# Side-chain changes in a nanobody designed against D,D-heptose 1,7-bisphosphate phosphatase

The target, a D,D-heptose 1,7-bisphosphate phosphatase from Myxococcota: MTPALFLDRDGTLIVDVGYPRDPALVEPIPGAIAALRELQAAYKLVIISNQSGIGRGLITEAEAQAVHERVVSVFDAAGVTFAGAYYCPHAPDASCRCRKPAPGLLLDAAAALGIDLQRSVMVGDKASDLAAGRAAGCGRVIGFNLDDDGDGSERVGTWSALVRCL

The starting nanobody: QVQLVESGGGLVQPRGSLRLSCAASGFISNINHMSWYRQAPGKEREMVSTIIIPTGSTNYSDSVKGRFTISRDNAKNTVYLHMNSLKPEDTAVYYCNAQYFFTSPWGQGTQVTVSS

The two are predicted to dock like this:
């Protein structure tokens, strides 16, 4: 089994535009590509994202899919390959197992891809990302541009800082 | 929607070999990975093998490592499970599964029976 870097998408990998539906607005966060080119030698890269705009009826599955395909295409063209991408489409009140802070997407990825959760890291810009990582049994959780609320979790403000602490 | 059709199951002697096929159709360009699962009577469905479609990287359960090989033919949109050194314990219905964006469609399954 191998370690994974579980990655929130909006606000961590790409600029958060709220309920993304237009692939033309996909813009990598500065430093993400350079960092992931280095990190993918040691980690399987796995996207873990809540896309509640689908369950709320604000974006279609086809629009969300086009944004996903653009994200993968942009990173792949720069030499970064994701081992998987897992999305929760549900509205917040849908009582699903997959919406972060629930760990379901991380657990599904670990089972299917042979991931060692104890050696894995969850990175995200929201408290729910860190909570999902803890609930899945990730060895580390790291807040990216996330205010410290006194929970003792690691925090970074840049992708270069993230690389240094891994 | 992604649709999956398994084939290649049957009756085989112990230590024999069999090749399963899973043909995918529909929006297959968005599949993250495809997997084989199996379910023996009275048991829970268990993962057997996974292939990551973009990279070709593979993963196997411990019970089949060294005996089974998962492979893909992207031109045919087909994933194979090459099963060697088969044991009676491998008797199960084998299911193909795709991780497709928001859903994980399943095939209808193909029976593999390893006789004594």
């Amino acid at each position: 089994m191998t370690p994974a870097l579980f990655l929130d998408r909006d606000g961590t990998l790409i600029v958060d535009v709220g309920y993304p539906r237009d692939p033309a607005l996909v813009e990598p966060i500065p430093g993400a590509i350079a960092a992931l080119r280095e990190l993918q030698a040691a980690y399987k890269l796995v996207i873990i994202s809540n896309q509640s705009g689908i369950g709320r009826g604000l974006i279609t599955e086809a629009e969300a899919q086009a944004v996903h395909e653009r994200v993968v295409s942009v990173f792949d063209a720069a030499g970064v390959t994701f081992a998987g991408a897992y999305y929760c489409p549900h509205a917040p009140d849908a009582s699903c197992r997959c919406r972060k802070p629930a760990p379901g997407l991380l657990l599904d990825a670990a089972a299917a891809l042979g991931i060692d959760l104890q050696r894995s890291v969850m990175v995200g810009d929201k408290a729910s990302d860190l909570a999902a990582g803890r609930a899945a049994g990730c060895g580390r959780v790291i807040g990216f541009n996330l205010d410290d609320d006194g929970d003792g979790s690691e925090r970074v403000g840049t992708w270069s800082a993230l690389v240094r602490c891994l | 929607q992604v649709q999956l059709v398994e084939s290649g199951g049957g009756l085989v002697q112990p230590r024999g070999s069999l090749r399963l096929s899973c043909a995918a159709s529909g929006f297959i360009s968005n599949i993250n990975h495809m997997s084989w699962y199996r379910q023996a009577p009275g048991k829970e469905r268990e993962m057997v093998s996974t292939i990551i479609i973009p990279t070709g990287s593979t993963n196997y359960s411990d019970s089949v490592k060294g005996r089974f090989t998962i492979s893909r033919d992207n031109a045919k949109n087909t994933v194979y499970l090459h099963m060697n050194s088969l044991k009676p314990e491998d008797t199960a219905v084998y299911y193909c599964n795709a991780q497709y964006f928001f859903t994980s469609p399943w095939g209808q399954g193909t029976q593999v029976t390893v006789s004594s």

The site centres on a target strand carrying Ala85, Tyr86 and Tyr87. The binder's CDR3 lies between this strand and the helix bearing Glu61, Gln65 and His68, while CDR2 meets another helix at Ala112 and Leu113. Numbering is sequential along each chain and follows no antibody scheme.

All structures and binding effects described here are computed, and however plausible, none has been measured. Each candidate is compared with the parent sequence, the best design up to that point.

## F101L

Binder Phe101, in CDR3, rests against target Ala64, Gln65, His68 and Tyr87. F101L is expected to improve binding and is carried forward. Leucine keeps all these contacts except Ala64, and the pose shifts: binder Met47 reaches target Ala111, while binder Asn30 loses its hydrogen bond to target Glu69. The smaller side chain may let the nanobody settle more comfortably.

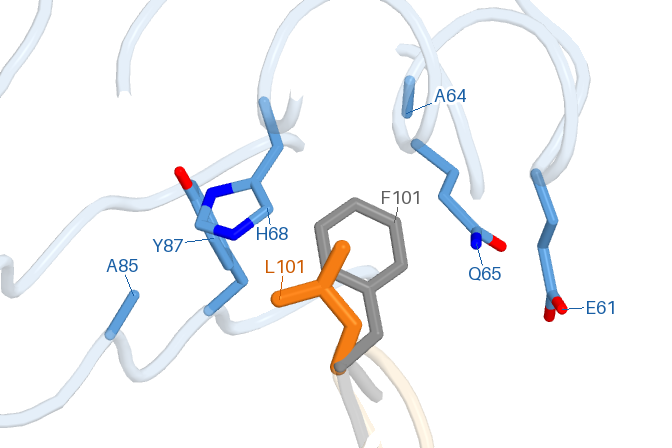
F101L, with the old side chain in gray, the new in orange, and target residues including Gln65, His68 and Tyr87 in blue. The close-ups each come from a single predicted structure, whose polar contacts are dashed; the discussion ignores those that don't recur across predictions.

## N59I

In the shifted pose, binder Asn59 of CDR2 only grazes target residues Ala111 to Gly114. With N59I in place, predicted binding is much stronger, and the change is kept. Isoleucine lies against target Leu113, and binder Leu101 gains a backbone hydrogen bond with target Tyr87. A branched hydrocarbon probably suits this nonpolar helix end better than an amide.

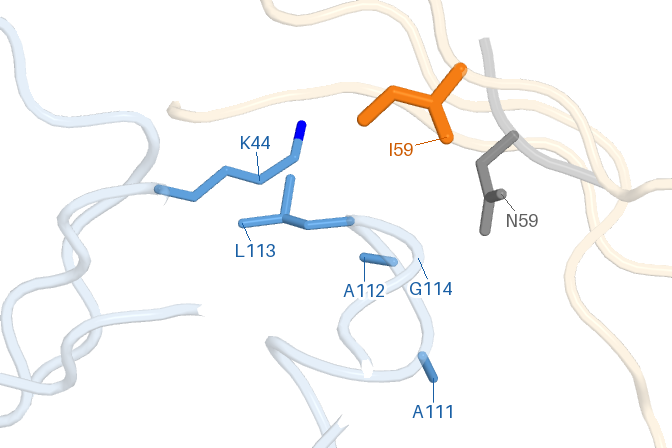
N59I beside target Ala112, Leu113 and Gly114.

## N30I

Binder Asn30, in CDR1, touches target Gln65. Predicted affinity with N30I shows no real departure from the parent sequence, which is retained. Isoleucine contacts both Gln65 and Glu69, but a hydrocarbon presumably gains little against these polar partners.

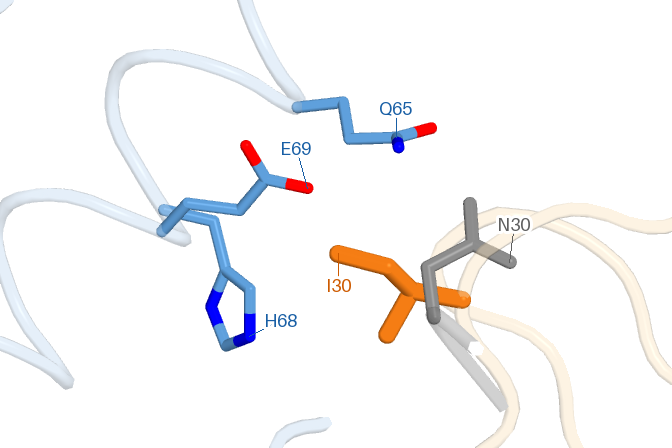
N30I near target Gln65, His68 and Glu69.

## I59M

Binder Ile59 sits against target Leu113. With the change to methionine, the modelled interaction is severely undermined, so isoleucine stays. Methionine still reaches Leu113, but the backbone bond between binder Leu101 and target Tyr87 disappears. A flexible, unbranched chain may hold the pose less firmly.

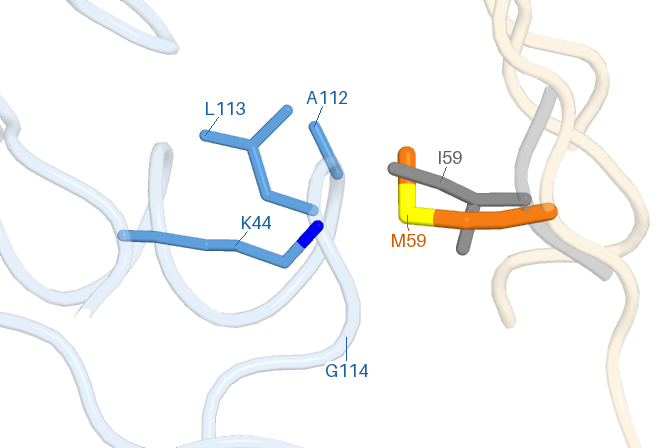
I59M beside target Ala112 and Leu113.

## S35D and I52V

Binder Ser35 has only marginal contact with target Ala112, and binder Ile52 leans on target Leu113. The candidate with S35D and I52V is predicted to fall far short of the parent sequence and is dropped. No reliable pose emerges, leaving no contacts to interpret. A charge near a nonpolar surface or a shortened hydrophobic side chain could each be responsible.

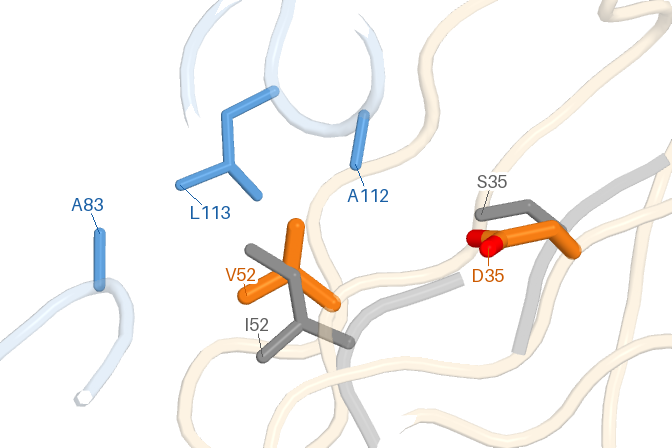
S35D and I52V with target Ala83, Ala112 and Leu113.

## N32Q and Q99R

Binder Asn32 hydrogen-bonds to the backbone of target Ala85, and binder Gln99 lies against target Tyr86. Together, N32Q and Q99R are expected to improve binding greatly, and both enter the parent sequence. Gln32 preserves the hydrogen bond, Arg99 keeps the Tyr86 contact while adding a salt bridge to target Asp108, and binder Leu101 now touches Ala85. The charge pair is an attractive explanation, although this candidate cannot separate the two changes.

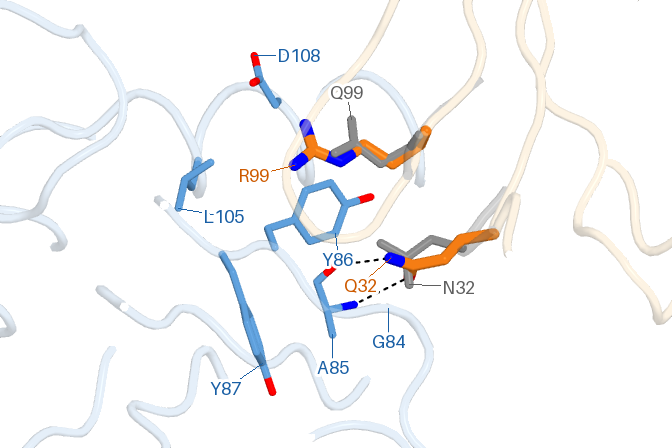
N32Q and Q99R with target Ala85, Tyr86 and Asp108.

## I59W and F102L

Binder Ile59 contacts target Leu113, while binder Phe102 nestles among target Ile54, Glu61, Ala64, Tyr87 and Pro89. With I59W and F102L in place, computed binding is much weaker, and neither is kept. Tryptophan still meets Leu113, but Leu102 loses Ala64 and Pro89. Leucine may underfill this pocket, or tryptophan may be too bulky at its own site.

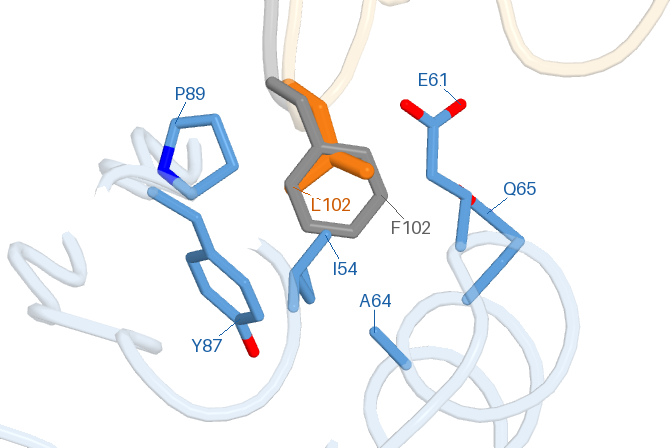
F102L among target Ile54, Glu61, Ala64, Tyr87 and Pro89.

## L101F

Binder Leu101 touches target Gln65, His68, Ala85 and Tyr87, and shares a backbone hydrogen bond with Tyr87. Predicted affinity declines with L101F, so leucine remains. Phenylalanine makes the same contacts, but neighbouring binder Phe102 loses target Glu61. The larger ring may crowd its neighbour, consistent with the earlier comparison of these two residues.

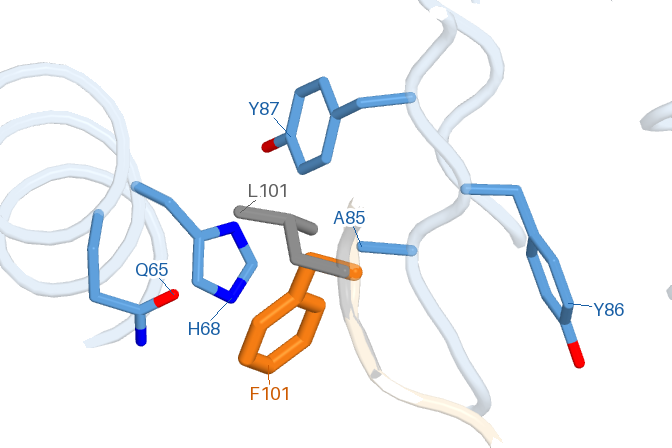
L101F beside target Gln65, His68, Ala85 and Tyr87.

## L101R

The same leucine offers a purely nonpolar side chain to target Gln65, His68, Ala85 and Tyr87. Owing to L101R, the modelled interaction is weakened, and the change is discarded. Arginine hydrogen-bonds to Gln65 and His68 but gives up the Ala85 contact and the backbone bond to Tyr87. The new polar bonds apparently do not repay the loss of close fit along the strand.

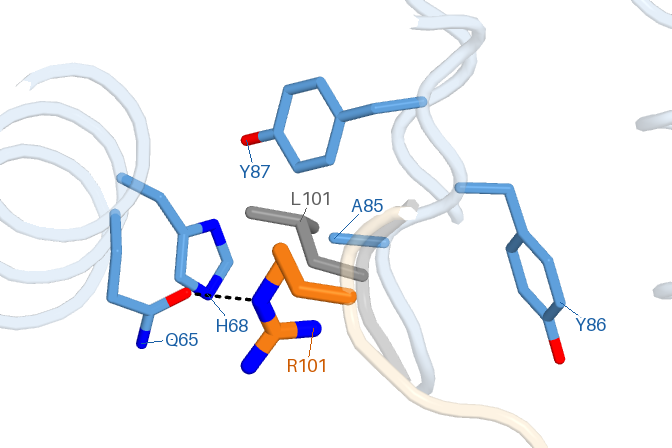
L101R beside target Gln65, His68, Ala85 and Tyr87.

## I59A

Binder Ile59 supplies the hydrophobic contact with target Leu113. The binder with I59A is predicted to underperform the parent sequence by a wide margin and is set aside. Alanine loses Leu113 and merely brushes target Ala112, so a methyl group seems too short to span the gap.

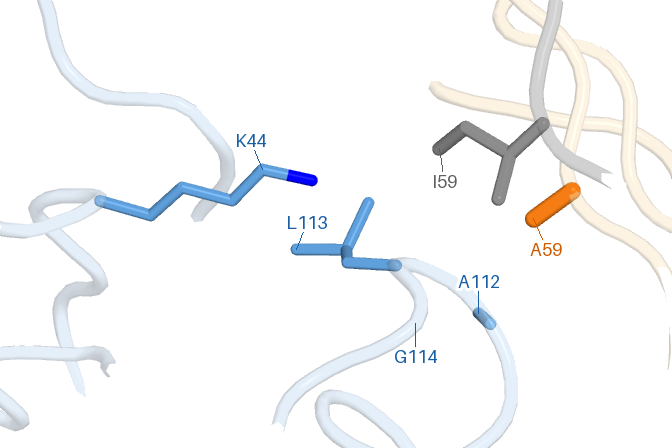
I59A near target Ala112 and Leu113.

## R99M and L101N

Binder Arg99 engages target Tyr86 and Asp108, while binder Leu101 lies between the strand and the Gln65 helix. R99M with L101N is expected to weaken binding greatly, and the parent sequence stands. Methionine keeps Tyr86 but cannot form the salt bridge. Asparagine hydrogen-bonds to Gln65 and His68 but leaves Ala85, and binder Phe102 loses target Pro89. Both the missing charge and the poorer nonpolar fit may contribute.

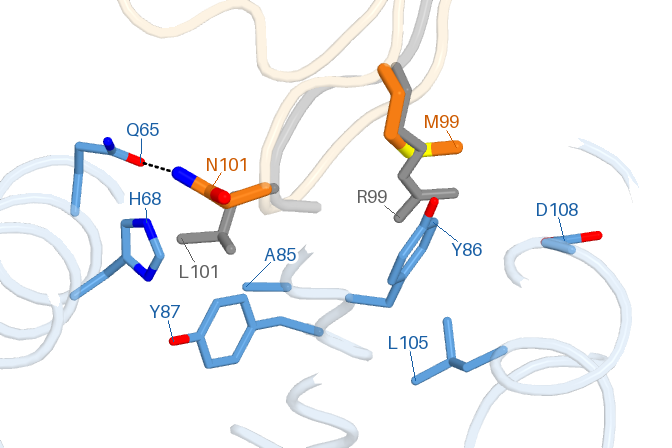
R99M and L101N with target Gln65, His68, Tyr86 and Asp108.

## L101Q and F102T

Binder Leu101 and Phe102 both touch target Tyr87 and together cover the surface from His68 to Pro89. With L101Q and F102T in place, predicted binding is far weaker, and both are rejected. Glutamine hydrogen-bonds to target Gln65 but loses Ala85, while threonine retains only Tyr87 and Pro89. The loss of hydrophobic bulk is the likely cost, though its division between the positions is unknown.

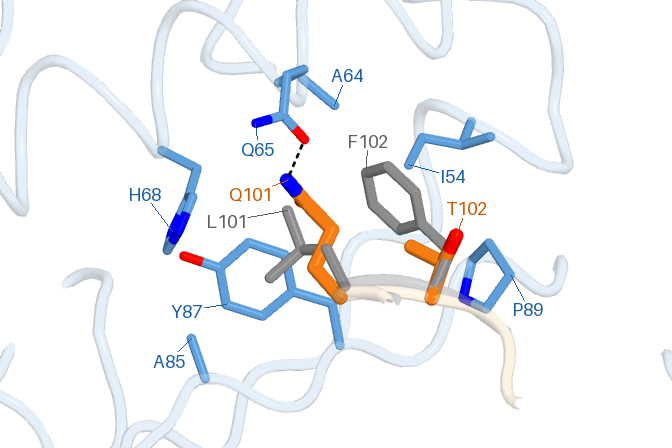
L101Q and F102T with target Ile54, Gln65, Tyr87 and Pro89.

## N30I and Q32N

Binder Asn30 now only skims target Gln65 and Glu69, and binder Gln32 bonds to the backbone of target Ala85. Predicted affinity falls with N30I and Q32N, and neither is adopted. Ile30 contacts both helix residues and Asn32 keeps the hydrogen bond, but binder Leu101 loses Ala85. Since N30I was neutral in an earlier parent sequence, the shorter amide at position 32 is the likelier cause.

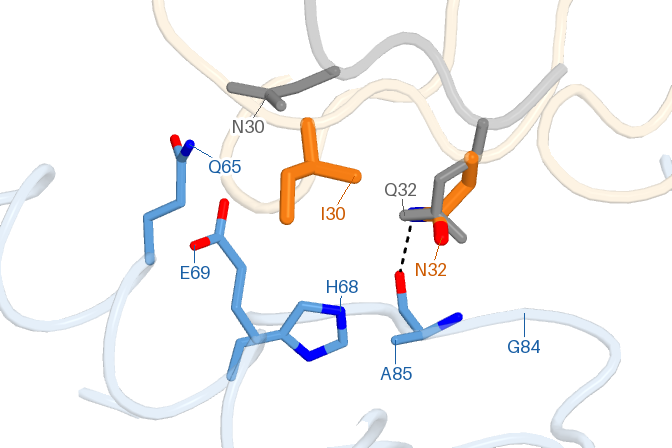
N30I and Q32N with target Gln65, Glu69 and Ala85.

## Q32M

Binder Gln32 reaches the backbone of target Ala85 with its amide. With Q32M, the modelled interaction is undermined, so glutamine stays. Methionine lies against target Gly84 and Ala85 without the hydrogen bond, and binder Thr50 loses its nonpolar contact with target Ala112. Similar length appears insufficient where the backbone offers a polar partner.

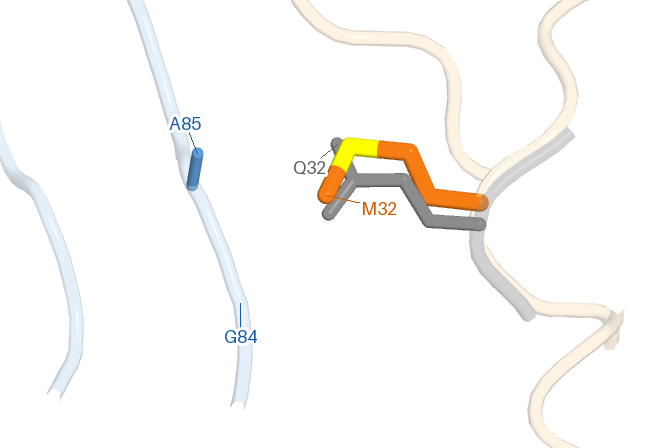
Q32M beside target Gly84 and Ala85.

## Q32S and F102Y

Binder Gln32 holds target Ala85, and binder Phe102 fills the pocket between target Ile54 and Tyr87. The candidate with Q32S and F102Y is predicted to bind less well than the parent sequence and is not retained. Serine makes no consistent target contact, while tyrosine keeps Ile54, Tyr87 and Pro89 but loses Glu61 and Ala64. Either serine's short reach or tyrosine's added hydroxyl could account for the decline.

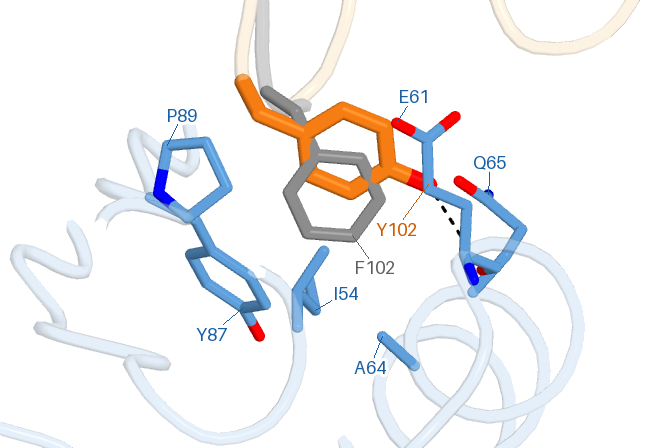
F102Y among target Ile54, Glu61, Ala64, Tyr87 and Pro89.

## The resulting design

The best design carries N32Q, N59I, Q99R and F101L: QVQLVESGGGLVQPRGSLRLSCAASGFISNIQHMSWYRQAPGKEREMVSTIIIPTGSTIYSDSVKGRFTISRDNAKNTVYLHMNSLKPEDTAVYYCNARYLFTSPWGQGTQVTVSS

It is predicted to bind far better than the starting nanobody, and its interface is modelled with confidence.

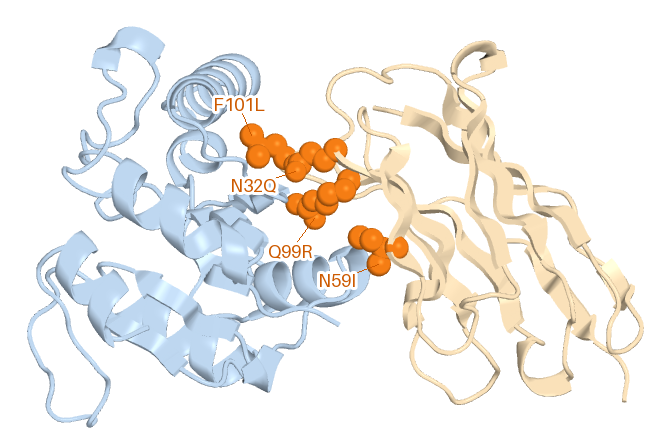
The whole complex, with the target in pale blue, the binder in pale orange and side chains that differ from the start as orange spheres.

## What the target asks of a binder

Along the target strand, the predictions favor glutamine at binder position 32, bonding to the Ala85 backbone, and arginine at 99, lying against Tyr86 and pairing with Asp108. Arginine's contribution is inferred only from paired changes. Binder His33 adds a hydrogen bond to Tyr86.

On either side, they favor hydrophobic residues of the appropriate shape: isoleucine at 59 against target Leu113, leucine at 101 beside target His68 and Tyr87, and phenylalanine at 102 in the pocket formed by target Ile54, Ala64 and Pro89. Phe102 was likewise replaced only alongside other changes. Binder Met47 and Thr50 support the interface at target Ala111 and Ala112, whereas position 30 seems to matter little.

The predictions argue against alanine or methionine at 59, aromatic or polar side chains at 101, losing the hydrogen bond at 32, and combining S35D with I52V. Extra hydrogen bonds to target Gln65 and His68 are not expected to make up for a poorer fit against the strand.